Designing an antibody Fv against a putative Se/S carrier protein

A tyrosine on a helix of the target, touched by both antibody chains, marks this binding site. The target is the putative Se/S carrier protein-like domain-containing protein from Clostridiaceae, possibly just one domain of it.

Target sequence: MQYEEQYIFVFASNYHGYYIEELLKRHNIKCTLRKAPRAVGKSCNTAIYISEKDLEKAVGLIKQGKTTYQGLYKISIAADHTTEYVKINM

Starting Fv: VH: QVELVQSGAEVKKPGESLKISCKGSGYTFTKYFIGWVRQAPGKGLEWMGEIYAKRSSIEYSPSFQGQVTISADKSISTAYLQWSSLKASDTAMYYCARAGLGGGRMDYWGQGTLVTVSS VL: DIALTQPASVSGSPGQSITISCTGTSSDVDAYDYVSWYQQHPGKAPKLMIYEDSKRPSGVSNRFSGSKSGNTASLTISGLQAEDEADYYCSSLIINTDHIVFGGGTKLTVL

This is the structural model for those sequences.
Amino acid sequence: MQYEEQYIFVFASNYHGYYIEELLKRHNIKCTLRKAPRAVGKSCNTAIYISEKDLEKAVGLIKQGKTTYQGLYKISIAADHTTEYVKINM
Amino acid sequence: QVELVQSGAEVKKPGESLKISCKGSGYTFTKYFIGWVRQAPGKGLEWMGEIYAKRSSIEYSPSFQGQVTISADKSISTAYLQWSSLKASDTAMYYCARAGLGGGRMDYWGQGTLVTVSS
Amino acid sequence: DIALTQPASVSGSPGQSITISCTGTSSDVDAYDYVSWYQQHPGKAPKLMIYEDSKRPSGVSNRFSGSKSGNTASLTISGLQAEDEADYYCSSLIINTDHIVFGGGTKLTVL
């Protein structure tokens, strides 16, 4: 359960994911890079987890560059206590 | 001044092992991929694979998966390409190149290591 | 299976413009990331000439320009000079594999 980091950017390439991780950290945004959950990505995809407080700034930084993410998701806990991922359009 | 310096030319026999090196300087080694590129005599460039030393992330071209081993020692800013048993068909020039994040552009290349495998 | 194709050779006279094409074999144009172009003179390491489809590194002449439309990228060399005689390779990152591929290369002859 990752209550602090409730949002995931999914990238199609380690090149893109590693680039964005460095960019966010350089702007003092706390983030965690992991393999993407199977529910939102293919086995080769990377995901960057961030907290809600940093979401608007992170999206702004990413969109200023030419690097794109495949998707942005909010982590949600379903009634049966499973993790769900809700796609966010920003 | 970014520089990639490769180990010297090698003359080997089939079945011998070999490990060649690529040392980066003038930049933060762990902020870039190092890719390995083969060029057989008179032929084009072939991407063999890459390593991102910060996370020990390694990828191989399907043509080279299981044929070579890519590794790095980030404490000395050095990447390696290794064969356990050379074949005559491994005769080629081998380049390392620094590949940028966000697109994989190879902006700096080593001088190349010529590997000759003959009986 | 996913590759890049280039003509084997092109030629031009000094002062002319020439264009080298690089076409993805996959019909999925989103399978390819940005295209880079490399120049290689005999016996030398490749040199990056164009990245991110159309950008030039510092120190590369503005006679070299790149463009991309659909699954085809183009390298254009204007004001052709004898020193431009070399092999040229396109390259791209293949999305969802983290693999890089090179085109087969194009030999440019300046006549």

All structures are modelled, and computation, not experiment, decides whether a mutation strengthens, weakens or maintains predicted binding. HC and LC mark the binder's heavy and light chain residues, and unprefixed residues belong to the target. Numbering is sequential along each chain.

That tyrosine is Tyr15, initially surrounded by HC Phe33, HC Glu50, HC Ala99, LC Leu93 and LC Ile100. Nearby, CDR-H2 covers Tyr18, and CDR-L3 runs along Ala12 to Asn14. Each variant is built on and compared with the parent sequence, meaning the best design so far.

Variant 1. What does HC Gly102Arg/LC Ile95Leu do to the starting design? Result: It scores far above the start and becomes the parent sequence. In CDR-H3, glycine offers a backbone hydrogen bond to Tyr15, whereas arginine lies against Tyr19 and hydrogen-bonds to Thr67 and the Gly65 backbone. LC 95 touches Ala12 either way, so the arginine's reach is the likelier cause, though it is not tested alone.

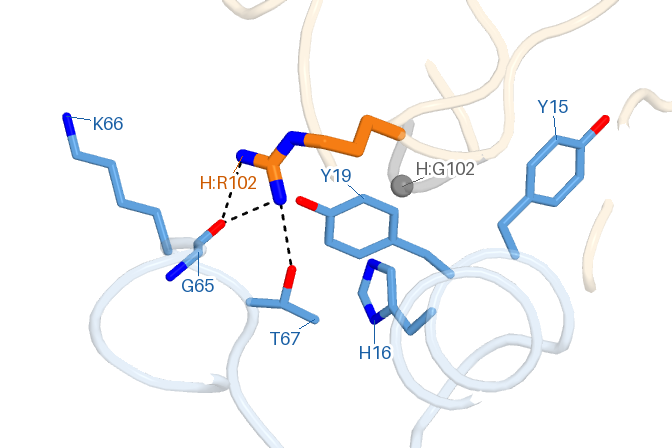
HC Gly102Arg, with the old residue gray and the new orange, near target Tyr15, Tyr19, Gly65 and Thr67 in blue. These views use one predicted model apiece and draw its polar contacts as dashes; the discussion ignores those that don't recur across predictions.

Variant 2. How does HC Gly104Tyr/LC Asp98Asn fare? Result: It is inferior by the score. The new tyrosine rests on Tyr15, which glycine only grazes. In CDR-L3, asparagine keeps the hydrogen bond to the Asn14 backbone but loses aspartate's other bonds to Ser13 and Asn14. Either the thinner polar network or the added bulk could be responsible.

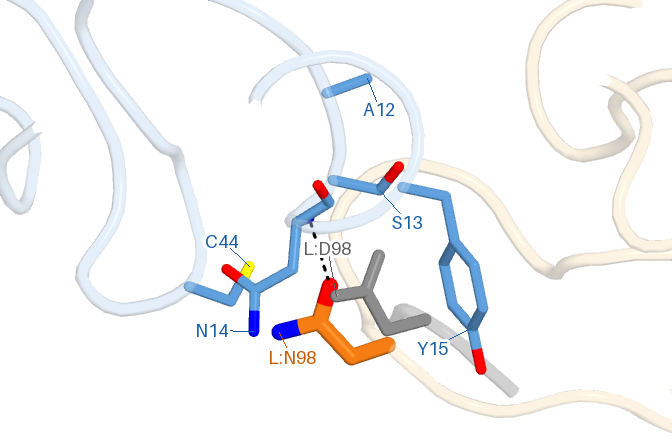
LC Asp98Asn beside target Ser13, Asn14 and Tyr15.

Variant 3. What follows from HC Lys54Arg/LC Asp33Asn? Result: The pair scores below the parent sequence. Arginine keeps lysine's salt bridge to Glu22 and adds one to Glu21, but approaches the positive Lys25. LC 33 still hydrogen-bonds to His16, while LC Asn96 loses a bond to Gln70. These mixed changes do not clearly explain the decline.

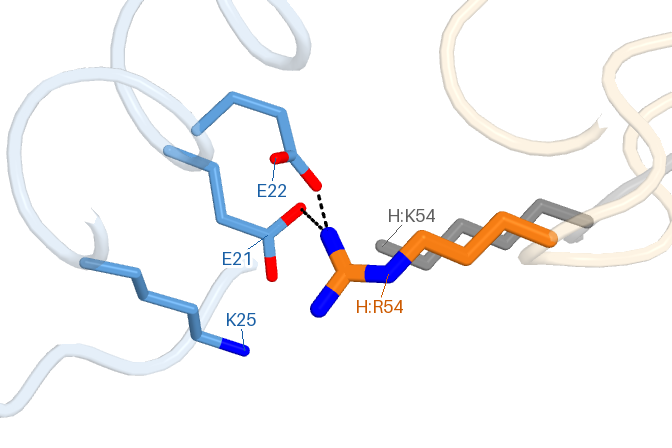
HC Lys54Arg with target Glu21, Glu22 and Lys25.

Variant 4. Where does HC Arg55Glu/LC Tyr34Trp rank? Result: By the score, it is inferior. Glutamate stays against Tyr18 but gives up Leu33, and the salt bridge to Glu21 becomes a meeting of negative charges. HC Ser57 also loses its hydrogen bond to Tyr18. Both rings at LC 34 hardly reach the target, making repulsion the more plausible cause.

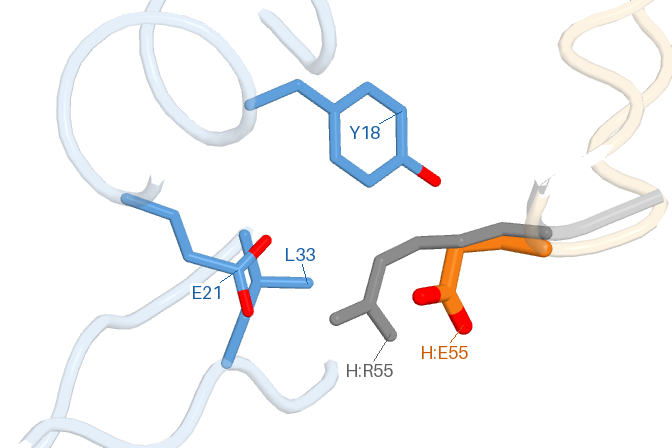
HC Arg55Glu near target Tyr18, Glu21 and Leu33.

Variant 5. What is the effect of HC Gly104Tyr/LC Leu95Ile? Result: This variant scores below the parent sequence. Tyrosine again meets Tyr15, and isoleucine touches His16 as well as Ala12, but LC Asn96 loses its hydrogen bonds to Ala12, Asn45 and Gln70. The mutation shared with variant 2 suggests that HC 104 accommodates a large ring poorly.

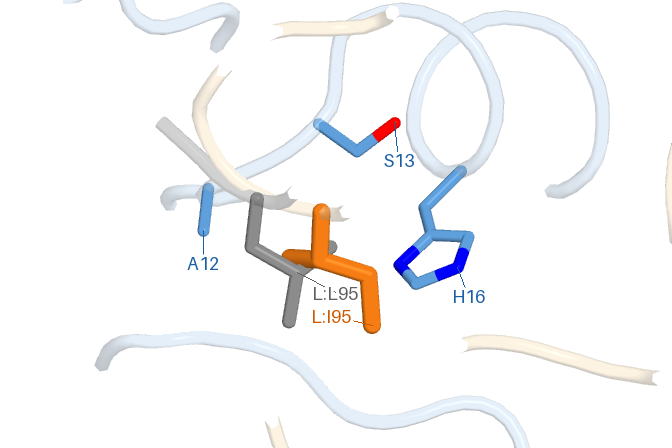
LC Leu95Ile beside target Ala12, Ser13 and His16.

Variant 6. How does HC Gly100Thr/HC Arg102Lys compare? Result: It is superior by the score, and both mutations carry forward. Lysine preserves the contact with Tyr19 and the bond to the Gly65 backbone, dropping the one to Thr67. Threonine, like glycine, merely brushes Tyr15. The contacts do not explain the gain.

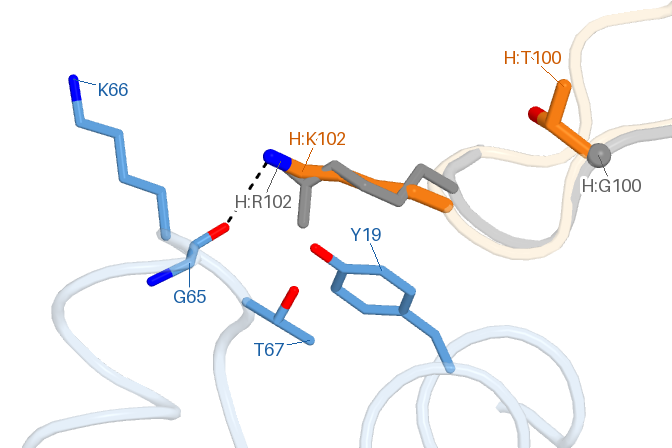
HC Gly100Thr/HC Arg102Lys with target Tyr19, Gly65, Lys66 and Thr67.

Variant 7. What happens with HC Thr100Leu/LC Leu95Gln? Result: It scores below the new parent sequence. HC 100 remains at the fringe of Tyr15. Glutamine leaves Ala12, and neighbouring LC Asn96 loses its contacts with Ala12, Lys42 and Asn45. A polar amide probably suits alanine's methyl group less well than a hydrophobic side chain does.

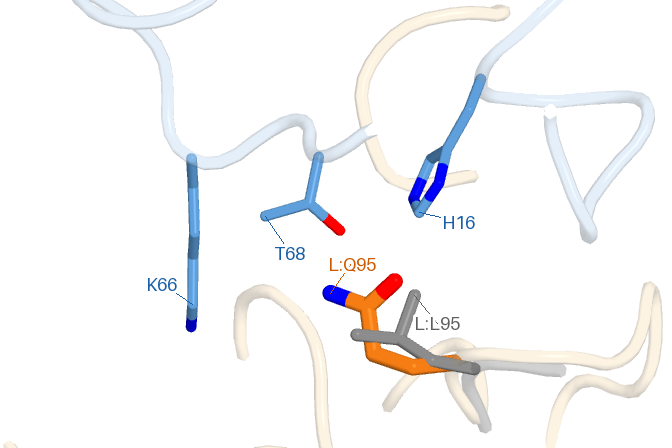
LC Leu95Gln near target His16, Lys66 and Thr68, with the old binder overlaid on the new pose.

Variant 8. What does HC Arg55Ile/LC Asn96Met bring? Result: It is far inferior by the score. Isoleucine retains Tyr18 but reaches neither Glu21 nor Leu33. Methionine rests on Ala12 without asparagine's hydrogen bonds to Asn45, Gln70 and the Ala12 backbone. Losing polar contacts in two loops at once may account for the large drop.

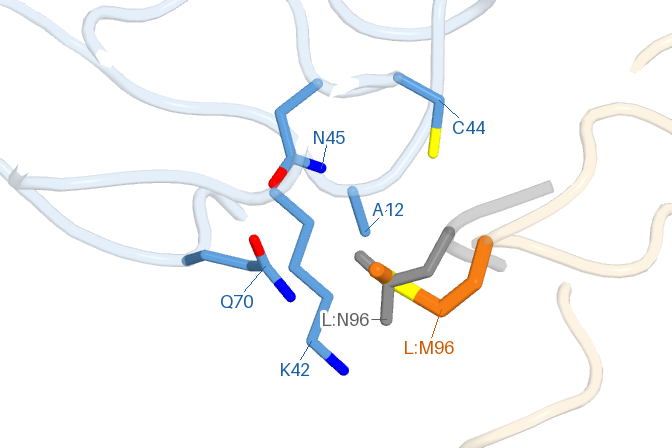
LC Asn96Met among target Ala12, Lys42, Asn45 and Gln70.

Variant 9. How does the design respond to HC Lys54His/HC Leu101Ser? Result: It scores far below the parent sequence. Beforehand, the lysine pairs with Glu22 and the leucine lies across Tyr18 and Tyr19. The variant cannot be placed reliably on the target, so its contacts are unknown. A mostly neutral histidine and a small, polar serine would presumably fill those roles poorly.

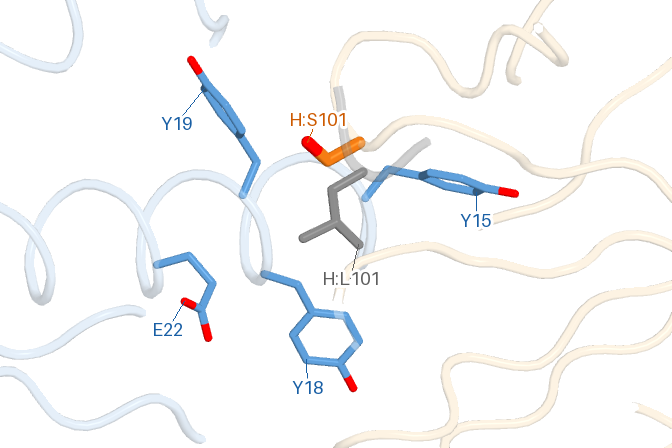
HC Leu101Ser with target Tyr15, Tyr18, Tyr19 and Glu22.

Variant 10. Where does HC Arg55Tyr/LC Leu95Ile stand? Result: It scores above the parent sequence and replaces it. Tyrosine keeps Tyr18 and Leu33, trades the Glu21 salt bridge for packing and a hydrogen bond, and removes a positive charge near Lys25. HC Lys54 now pairs with Glu21 too, though it nears Lys25 itself. Isoleucine adds His16, while LC Asn96 lets go of Ala12, Lys42 and Asn45. Since variant 5 shares the LC mutation, the tyrosine seems the likelier contributor, but neither is isolated.

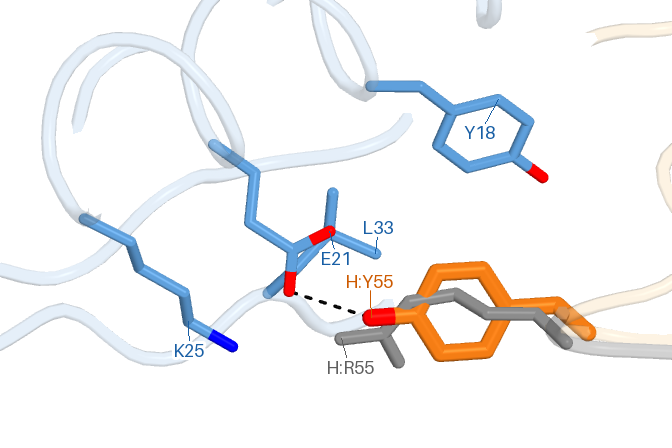
HC Arg55Tyr beside target Tyr18, Glu21, Lys25 and Leu33.

Variant 11. What comes of HC Tyr52Arg/HC Lys54Ser? Result: By the score, the pair is far inferior. Arginine still touches Tyr18 and forms a salt bridge to Glu22. Serine, however, makes no lasting contact, forfeiting both of lysine's salt bridges, and HC Tyr55 stops packing against Glu21. The relocated charge apparently cannot replace the ring and the lysine together.

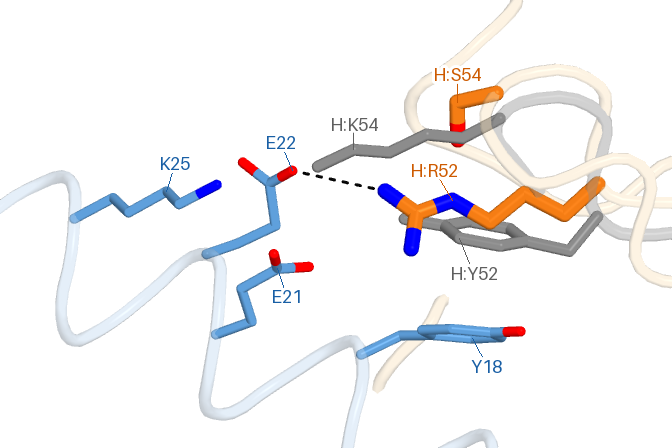
HC Tyr52Arg/HC Lys54Ser near target Tyr18, Glu21, Glu22 and Lys25.

Variant 12. How does HC Phe33Met/HC Lys102Tyr perform? Result: It scores far below the parent sequence. Methionine still touches Tyr15 and Tyr18. The new tyrosine stays on Tyr19 but bonds to the backbone of Lys66 instead of Gly65. With so much retained, the cost may lie in losing aromatic packing at HC 33 or a flexible cation at HC 102.

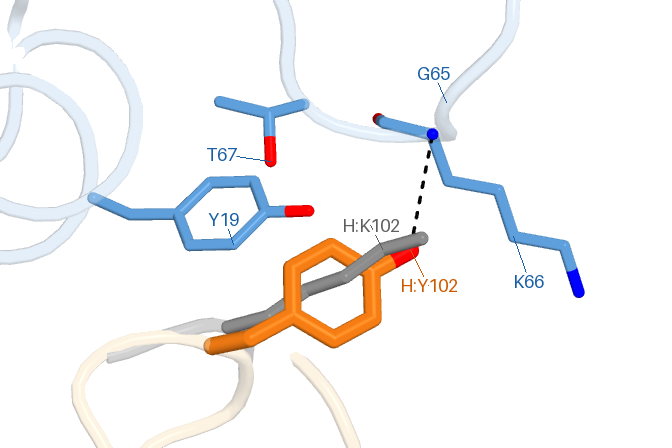
HC Lys102Tyr with target Tyr19, Gly65, Lys66 and Thr67.

Variant 13. What does HC Tyr55Arg/HC Gly104Tyr change? Result: The variant is inferior by the score. Arginine regains its Glu21 salt bridge and its proximity to Lys25, while HC Lys54 loses Glu21. HC Tyr104 contacts Tyr15, but HC Lys102 no longer bonds to Gly65. In light of variants 2, 5 and 10, both mutations may contribute.

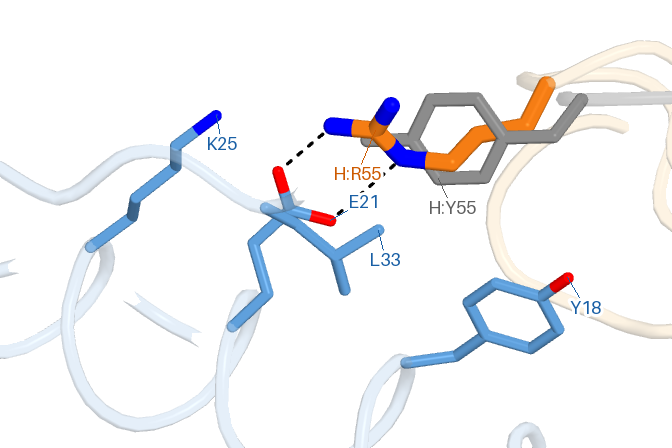
HC Tyr55Arg beside target Tyr18, Glu21, Lys25 and Leu33.

Variant 14. What is the outcome of HC Glu50Met/HC Lys102Gly? Result: This pair scores far below the parent sequence. Methionine touches Tyr15 without glutamate's hydrogen bond. Glycine only skims Tyr19 and loses the bond to Gly65. This fits variant 1 in suggesting that HC 102 needs reach, although the lost Tyr15 bond may matter too.

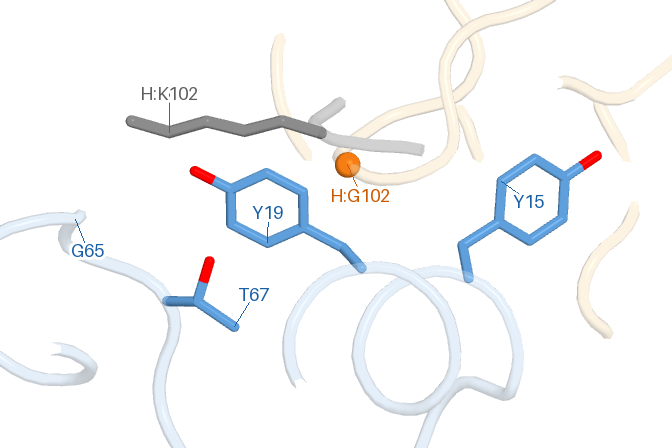
HC Lys102Gly near target Tyr15, Tyr19, Gly65 and Thr67.

Variant 15. How does HC Tyr52Asn/LC Asp33Ile turn out? Result: It is far inferior by the score. Asparagine scarcely reaches Tyr18, and HC Ser57 also loses its packing there. Isoleucine cannot make aspartate's hydrogen bond to His16. LC Tyr34 picks up a bond to His16, but this apparently does not offset the losses.

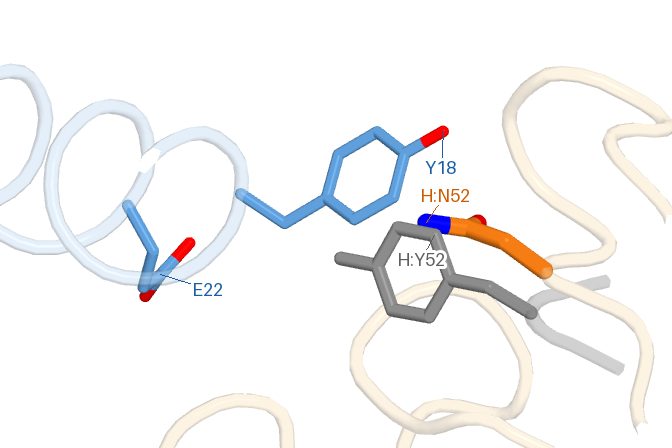
HC Tyr52Asn with target Tyr18 and Glu22.

The best design overall is variant 10, which scores far above the start and has a confidently predicted interface. It carries HC Arg55Tyr/HC Gly100Thr/HC Gly102Lys, with LC 95 back at its starting isoleucine.

Final Fv: VH: QVELVQSGAEVKKPGESLKISCKGSGYTFTKYFIGWVRQAPGKGLEWMGEIYAKYSSIEYSPSFQGQVTISADKSISTAYLQWSSLKASDTAMYYCARATLKGGRMDYWGQGTLVTVSS VL: DIALTQPASVSGSPGQSITISCTGTSSDVDAYDYVSWYQQHPGKAPKLMIYEDSKRPSGVSNRFSGSKSGNTASLTISGLQAEDEADYYCSSLIINTDHIVFGGGTKLTVL

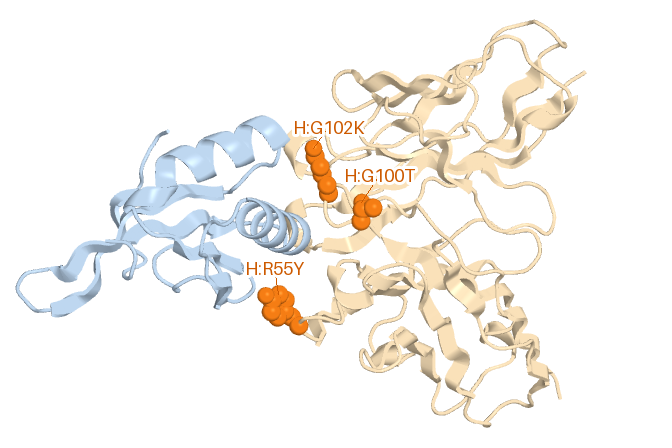
The whole final complex, with the target pale blue, the binder pale orange and side chains that differ from the start as orange spheres.

What does this target want from a binder? Because the mutations come in pairs, preferences at single positions are inferences. The predictions favor aromatic and hydrophobic cover for the target's three helical tyrosines: HC Phe33 on Tyr15 and Tyr18, HC Tyr52 and HC Tyr55 on Tyr18, and HC Leu101 across Tyr18 and Tyr19. At HC 102 they favor a long, positive side chain, lysine in the best design, that lies along Tyr19 and reaches the Gly65 backbone.

Around this core, they favor matched polar partners: HC Lys54 for Glu21 and Glu22, HC Glu50 for Tyr15, LC Asp33 for His16, and LC Asp98 for Ser13 and Asn14. Isoleucine or leucine at LC 95 suits Ala12. They disfavor a negative charge beside Glu21, a bulky ring at HC 104, small replacements for the side chains covering the tyrosines, and aliphatic replacements for the polar partners.